The target was the UPF0235 protein CCNA_03737 of Caulobacter vibrioides.

Target sequence: MADGVAVTLVVRLTPRGGRDAAEGWALDADGRLYLKVRVASPPVEGAANAALIAFLAKTLKIPRSAVRLAAGETARLKRLELEGVDPADVARAFGPPN

Starting nanobody, numbered sequentially along its chain: QVQLQESGGGLVQPGGSLRLSCAASGFTVSDRAMSWVRQAPGEGREWVSSIRRRSDRAYYDDSVKGRFTIARDNVKNTLYLLMDSLKSDDTAVYYCTTVGANDNTLVGNVVWGQGTQVTVSS

This is the structural model for those sequences.
């Protein structure tokens, strides 16, 4: 029952992105992996976070309640926990990290 | 420590078949999600297929669905890509890959093999 195990994903969120899209993977200054995501939402903090959660849930085909913002509520880099998700699901949805 | 080595590539005519192998060391293939990715000359990397941890559930890019099969051999600690009905568009270097970090956290670069060349030409 691997579906109960959470996967941690770090995202760099850009609001006002025209349309919701993943734009590939990158490394931060400490060598930590993150996914670049833009959302069409206005740059209002709560709205952008909600749009990110909706985008990830839709793309991974999981309920919004399975996507939890664990850190970075006010930061560009956000840490999310994804319930019922396997790293293979992430690779299918967003491509493997470089 | 974690290492992947692809093999089984070669030259094949359109409509032909190949089986690619990815021998893993330093981890058990059933314990990690694994993927096949390909790169044609002058192109970016294209995801081909993935298989979930501890499961036979697999995913395929639409361009290979019905023609390619991803599978594990847990006894040999090896990942396979069975490729049937090959087309010239399948010509690429094929890499196997896994997440290079613990369990459920994606950190740093993923682990890649060296790649194996598949060439489909008449």
């Amino acid at each position: 029952m691997a579906d109960g195990v959470a996967v941690t994903l770090v995202v760099r969120l850009t609001p006002r992105g025209g349309r919701d899209a993943a734009e590939g993977w990158a490394l931060d200054a400490d060598g930590r992996l993150y996914l670049k995501v833009r959302v069409a939402s206005p740059p209002v903090e709560g709205a952008a976070n909600a749009a990110l959660i909706a985008f990830l849930a839709k793309t991974l085909k999981i309920p919004r309640s399975a996507v939890r913002l664990a850190a970075g509520e006010t930061a560009r880099l956000k840490r999310l926990e994804l319930e019922g998700v396997d790293p293979a699901d992430v690779a299918r949805a967003f491509g493997p990290p470089n | 420590q974690v290492q992947l080595q692809e093999s089984g590539g070669g030259l094949v005519q359109p409509g032909g078949s190949l089986r690619l192998s990815c021998a893993a060391s330093g981890f058990t293939v059933s314990d990690r999600a694994m993927s096949w990715v390909r790169q044609a000359p002058g192109e970016g990397r294209e995801w081909v297929s993935s298989i979930r941890r501890r499961s036979d559930r697999a995913y395929y890019d639409d361009s290979v669905k019905g023609r390619f099969t991803i599978a594990r051999d847990n006894v040999k600690n090896t990942l396979y890509l069975l490729m049937d009905s090959l087309k010239s568009d399948d010509t690429a270097v094929y890499y196997c890959t896994t997440v290079g970090a613990n369990d459920n956290t994606l950190v740093g670069n993923v682990v890649w093999g060296q790649g194996t060349q598949v060439t489909v030409s008449s």

All structures and changes in binding described here came from computation, not from measurement.

The first mutant combined R53Y in CDR2 with L106V in CDR3 and was predicted to diminish binding. R53 had formed a salt bridge and a backbone hydrogen bond with the target's D86, while L106 had rested against the target's W25 and P87. The mutant could not be placed reliably, and either the lost charge or the shorter hydrophobic side chain may have been responsible. The starting design remained the running best.

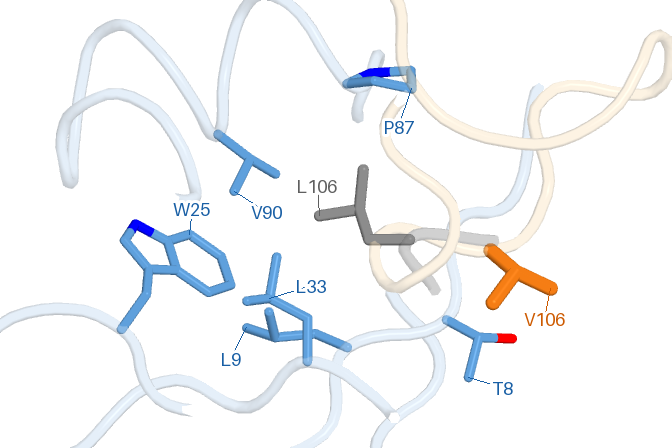
The binder's L106V, with the old side chain gray and the new one orange, near target residues including W25, L33 and P87 in blue. Each close-up shows one of several predicted models, with close polar atoms joined by dashes; the text counts only contacts that most of the models share.

A33F in CDR1, together with D103V in CDR3, was predicted to diminish binding greatly. A33 had fitted against the target's P87 and A88, whereas D103 had no lasting contact. Crowding of the target's helix by the phenyl ring was a plausible cause, although no dependable pose emerged and the mutations were not separated.

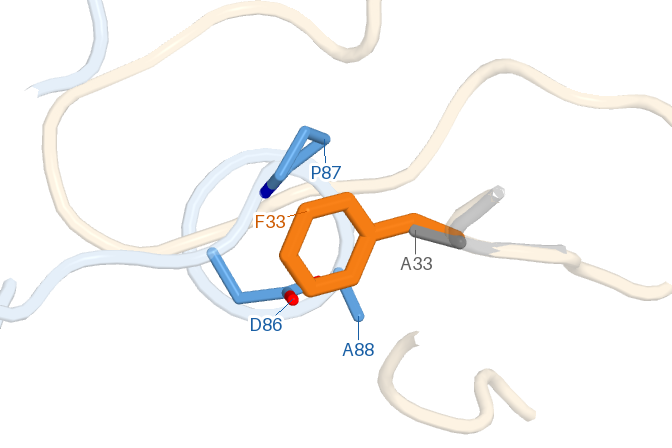
A33F overlaid on the earlier pose, beside the target's D86, P87 and A88.

Pairing R52Y in CDR2 with N104Q in CDR3 sharply diminished predicted binding. R52 had lain against the target's D86 and made a salt bridge with its D89. N104 had run along target residues V5 to V7, hydrogen bonding to the backbone of A6 and T8. With the mutant's position uncertain, disruption of either site could have explained the loss.

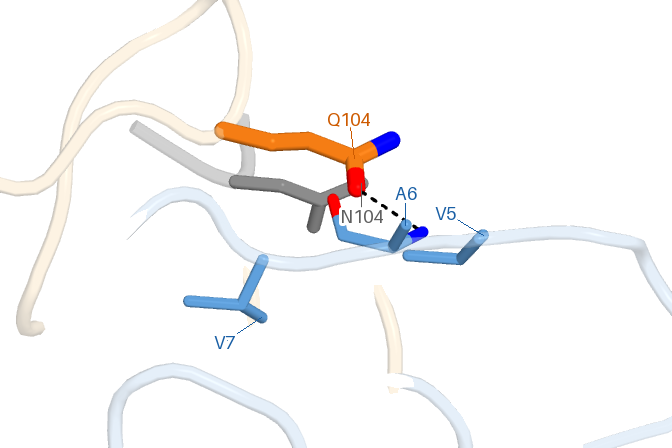
N104Q with the target's V5, A6 and V7.

The CDR3 mutation V107L left predicted binding essentially unchanged. Valine had only grazed the target's L33. The longer leucine reached the target's V10, and the binder's V99 met the target's P87, but these contacts brought no evident benefit, and the mutation was not kept.

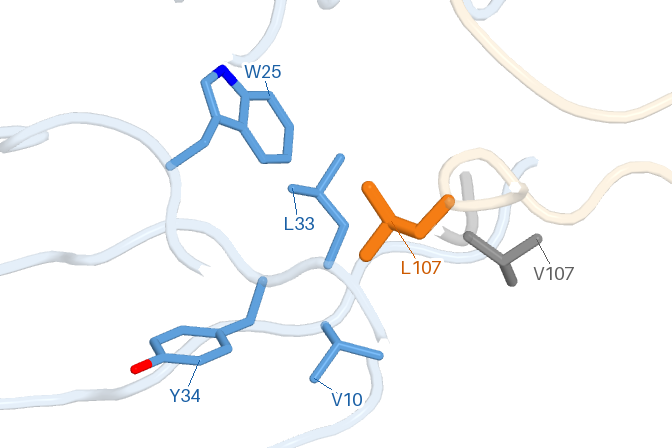
V107L among the target's V10, W25, L33 and Y34.

R52V, alone in CDR2, was predicted to diminish binding severely. Valine had neither the reach nor the charge to reproduce arginine's salt bridge with the target's D89, and no convincing complex was found. This single mutation suggested that the binder depended on R52 to engage the acidic patch formed by the target's D86 and D89.

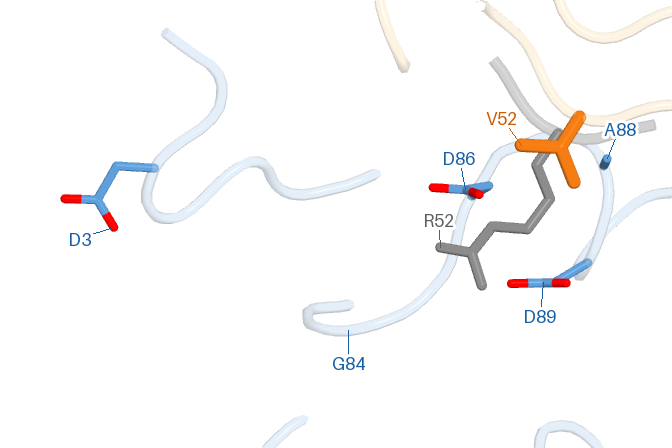
R52V near target residues including D86, A88 and D89.

With T105D in CDR3, predicted binding stayed about level. Threonine had brushed the target's T8, and aspartate made similarly marginal contact with its T8 and R79, forming no salt bridge. The pose shifted, and the binder's L106 came against the target's T8, but the starting design remained the running best.

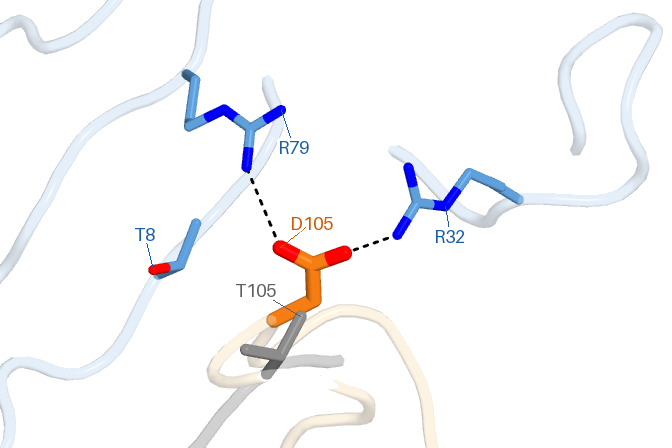
T105D with the target's T8, R32 and R79.

Predicted binding was much diminished by N104L in CDR3. Leucine was close to asparagine in size but lacked the amide that had hydrogen bonded to the backbone of the target's A6. The mutant had no well-defined pose, which suggested that this polar link had helped hold the starting loop along the target's strand.

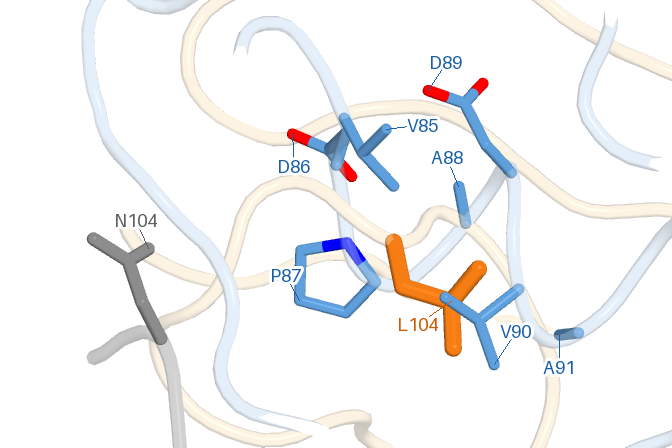
N104L overlaid on the earlier pose, with target residues V85 through A91.

T105Y in CDR3 was predicted to boost binding. Where threonine had scarcely reached the target's T8, tyrosine lay against its T8, V10, R32 and R79 and hydrogen bonded to R79. The binder's L106 and G108 also gained backbone hydrogen bonds with the target's L33 and G31, respectively, and its V99 met the target's P87. The broad ring and its hydroxyl appeared to suit this partly hydrophobic, partly charged surface. This mutant became the running best.

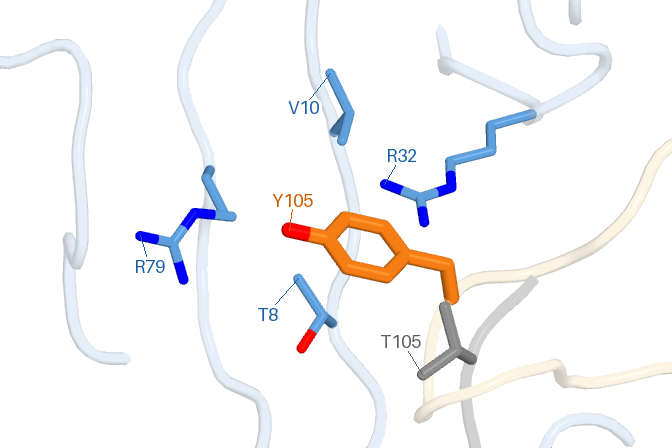
T105Y with the target's T8, V10, R32 and R79.

On that background, R52S in CDR2 was predicted to diminish binding drastically. In the running best, R52 had formed salt bridges with the target's D3 and D89 and leaned on its D86 and A88. The mutant yielded no trustworthy pose, presumably because a short, neutral serine could not span these acidic residues.

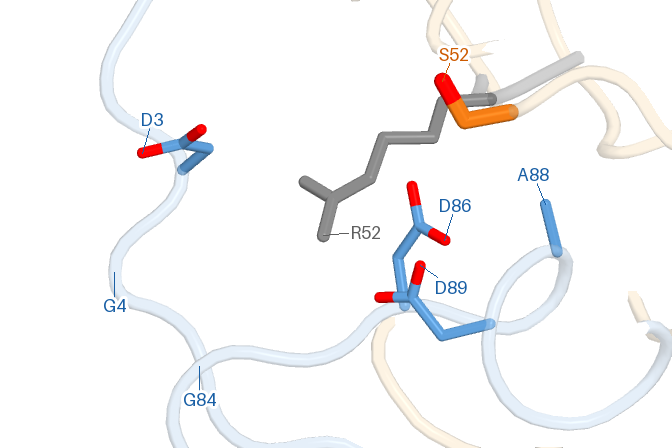
R52S near target residues including D3, D86, A88 and D89.

The adjacent CDR3 mutations A101L and N102D together boosted predicted binding. Neither original residue had touched the target consistently. L101 now settled against the target's V7 and P87, while D102 still had no stable partner, and the binder's W47 lost contact with the target's P96. Added hydrophobic burial by leucine was a reasonable explanation, but no mutant isolated its contribution. Both mutations were carried forward.

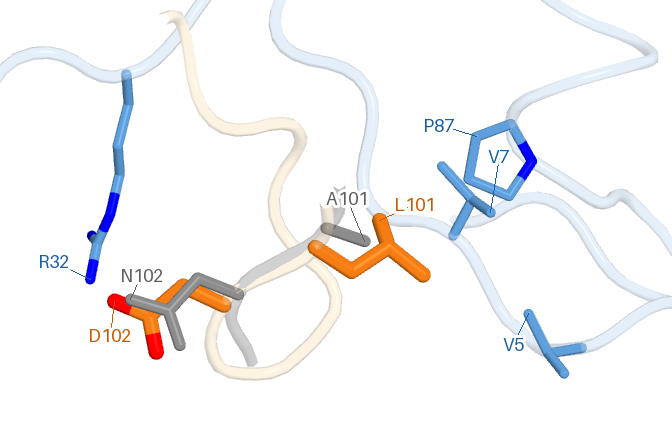
A101L and N102D with the target's V5, V7, R32 and P87.

Y105D in CDR3 was predicted to diminish binding. Tyrosine's packing against the target's T8, V10, R32 and R79 gave way to a backbone hydrogen bond with T8. The loop's other backbone bonds rearranged, and the binder's L106 left the target's W25 and L33 for its T8. Since aspartate had earlier matched threonine, the loss probably reflected removal of the ring more than intolerance of the charge.

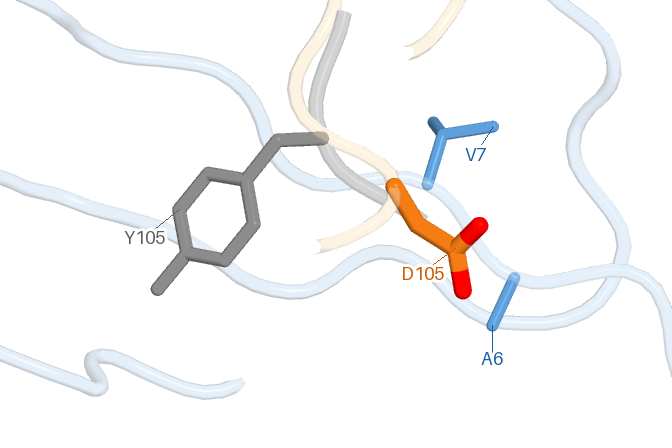
Y105D, with the old binder overlaid on the new pose, beside the target's A6 and V7.

A mutant carrying R53N in CDR2 and Y105E in CDR3 showed steeply diminished binding in the prediction. R53 had made a backbone hydrogen bond to the target's D86, and Y105 had covered the target surface around T8 and V10. The pair removed both a positive charge near an acidic residue and an aromatic contact, but the unresolved complex did not show which mattered more.

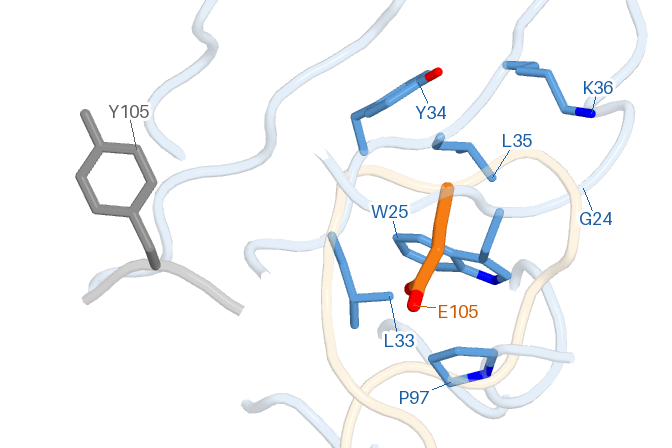
Y105E overlaid on the earlier pose, with target residues including W25, L33, Y34 and K36.

V107L, now made in a CDR3 containing L101, D102 and Y105, was predicted to boost binding greatly. Valine had only skimmed the target's G31 and L33, whereas leucine nestled among its hydrophobic V7, W25 and P87. The binder's Y105 shifted its packing from the target's T8 and V10 toward A6, N104 changed its hydrogen bonding to the target's T8, and W47 regained the target's P96. The same mutation had been neutral in the starting design, so the intervening mutations had probably allowed leucine to reach a more suitable site. This mutant became the running best.

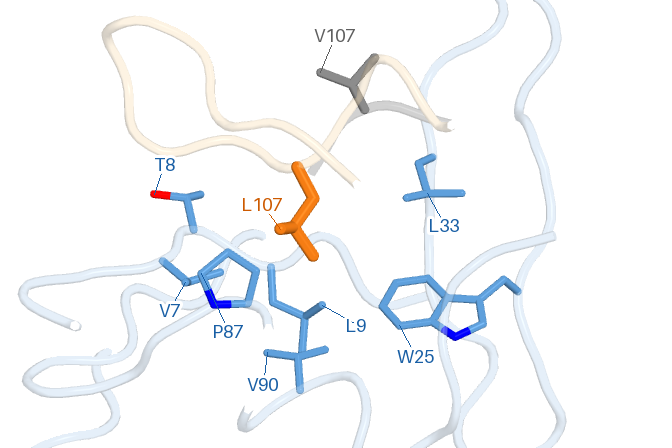
V107L among target residues including V7, W25, L33 and P87.

Combining R52S in CDR2 with Y105F in CDR3 was predicted to diminish binding heavily. R52 had kept its salt bridge with the target's D89, while Y105 had lain on the target's A6 and V7 and paired its backbone with T8. No reliable pose was obtained. R52S alone had already been very damaging, so the result revealed little about the tyrosine hydroxyl.

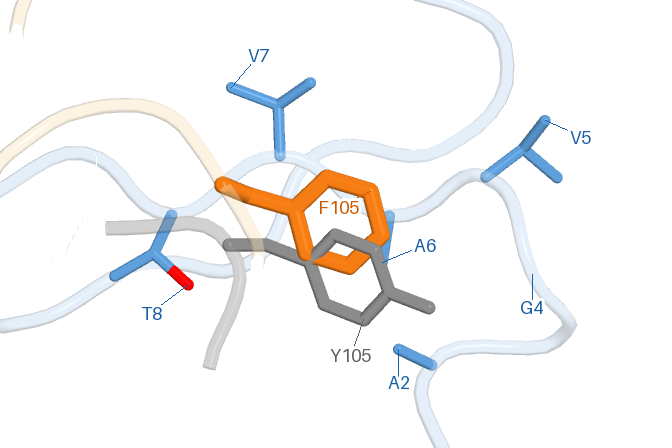
Y105F beside target residues including A6, V7 and T8.

R52K in CDR2 and L101F in CDR3 together diminished predicted binding by a wide margin. Lysine kept the charge but lacked the guanidinium group that had met the target's D89, and phenylalanine put a larger, rigid ring where leucine had fitted the target's V7 and P87. Either change of shape might have been at fault, and the mutant's placement was too uncertain to decide.

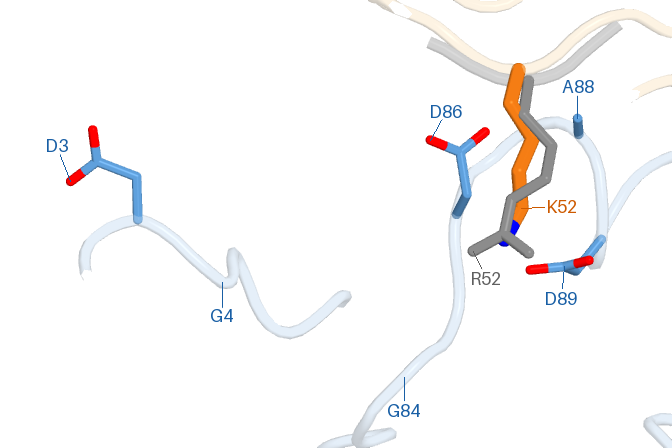
R52K near target residues including D3, D86 and D89.

The CDR1 mutation A33N was predicted to diminish binding sharply. Alanine's methyl group had sat against the target's P87 and A88, and no credible pose was found with the larger, polar asparagine. Together with the earlier mutant containing A33F, this pointed to a tight site with little spare room.

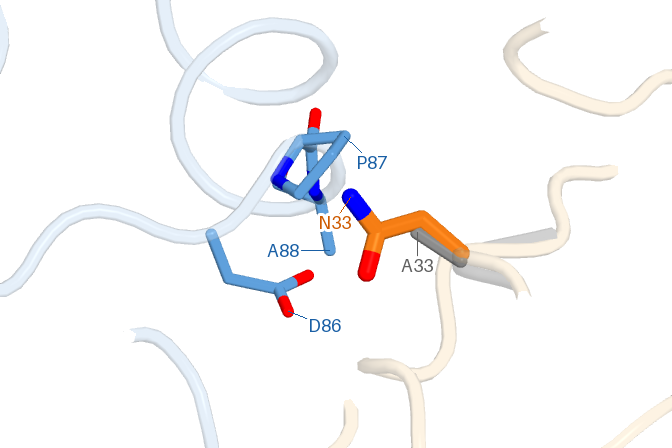
A33N overlaid on the earlier pose, beside the target's D86, P87 and A88.

The best design overall carried A101L, N102D, T105Y and V107L. It was predicted to bind far better than the starting nanobody, through a confidently modelled interface.

Final sequence: QVQLQESGGGLVQPGGSLRLSCAASGFTVSDRAMSWVRQAPGEGREWVSSIRRRSDRAYYDDSVKGRFTIARDNVKNTLYLLMDSLKSDDTAVYYCTTVGLDDNYLLGNVVWGQGTQVTVSS

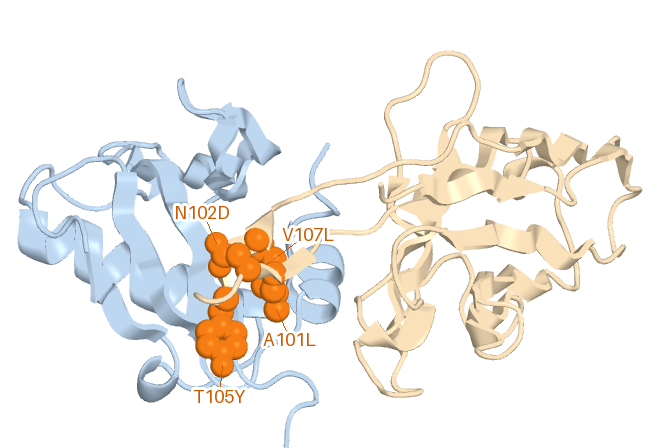
The whole final complex, with the target pale blue, the binder pale orange and the side chains that differ from the start shown as orange spheres.

The predictions favored a binder that met the target's D86 to D89 stretch with arginine at position 52, paired with D89, and a small alanine at position 33, against P87 and A88. The binder's R53 and Y59 added hydrogen bonds to the target's D86 and D89, respectively. Its framework residues V37, W47 and W112 contacted the target's C-terminal tail, although neither they nor Y59 were tested by mutation.

In CDR3, the predictions favored leucines at 101 and 107 over the hydrophobic patch formed by the target's V7, W25 and P87, with the binder's N104 and aromatic Y105 along the target's A6 to T8 strand. L101 was introduced only alongside D102, and L107 helped only after the loop had acquired its other mutations. The changes to avoid were replacing R52, enlarging A33, putting leucine at 104 and exchanging Y105 for an acidic residue. Replacing R53 was also disfavored, though on the evidence of double mutants alone.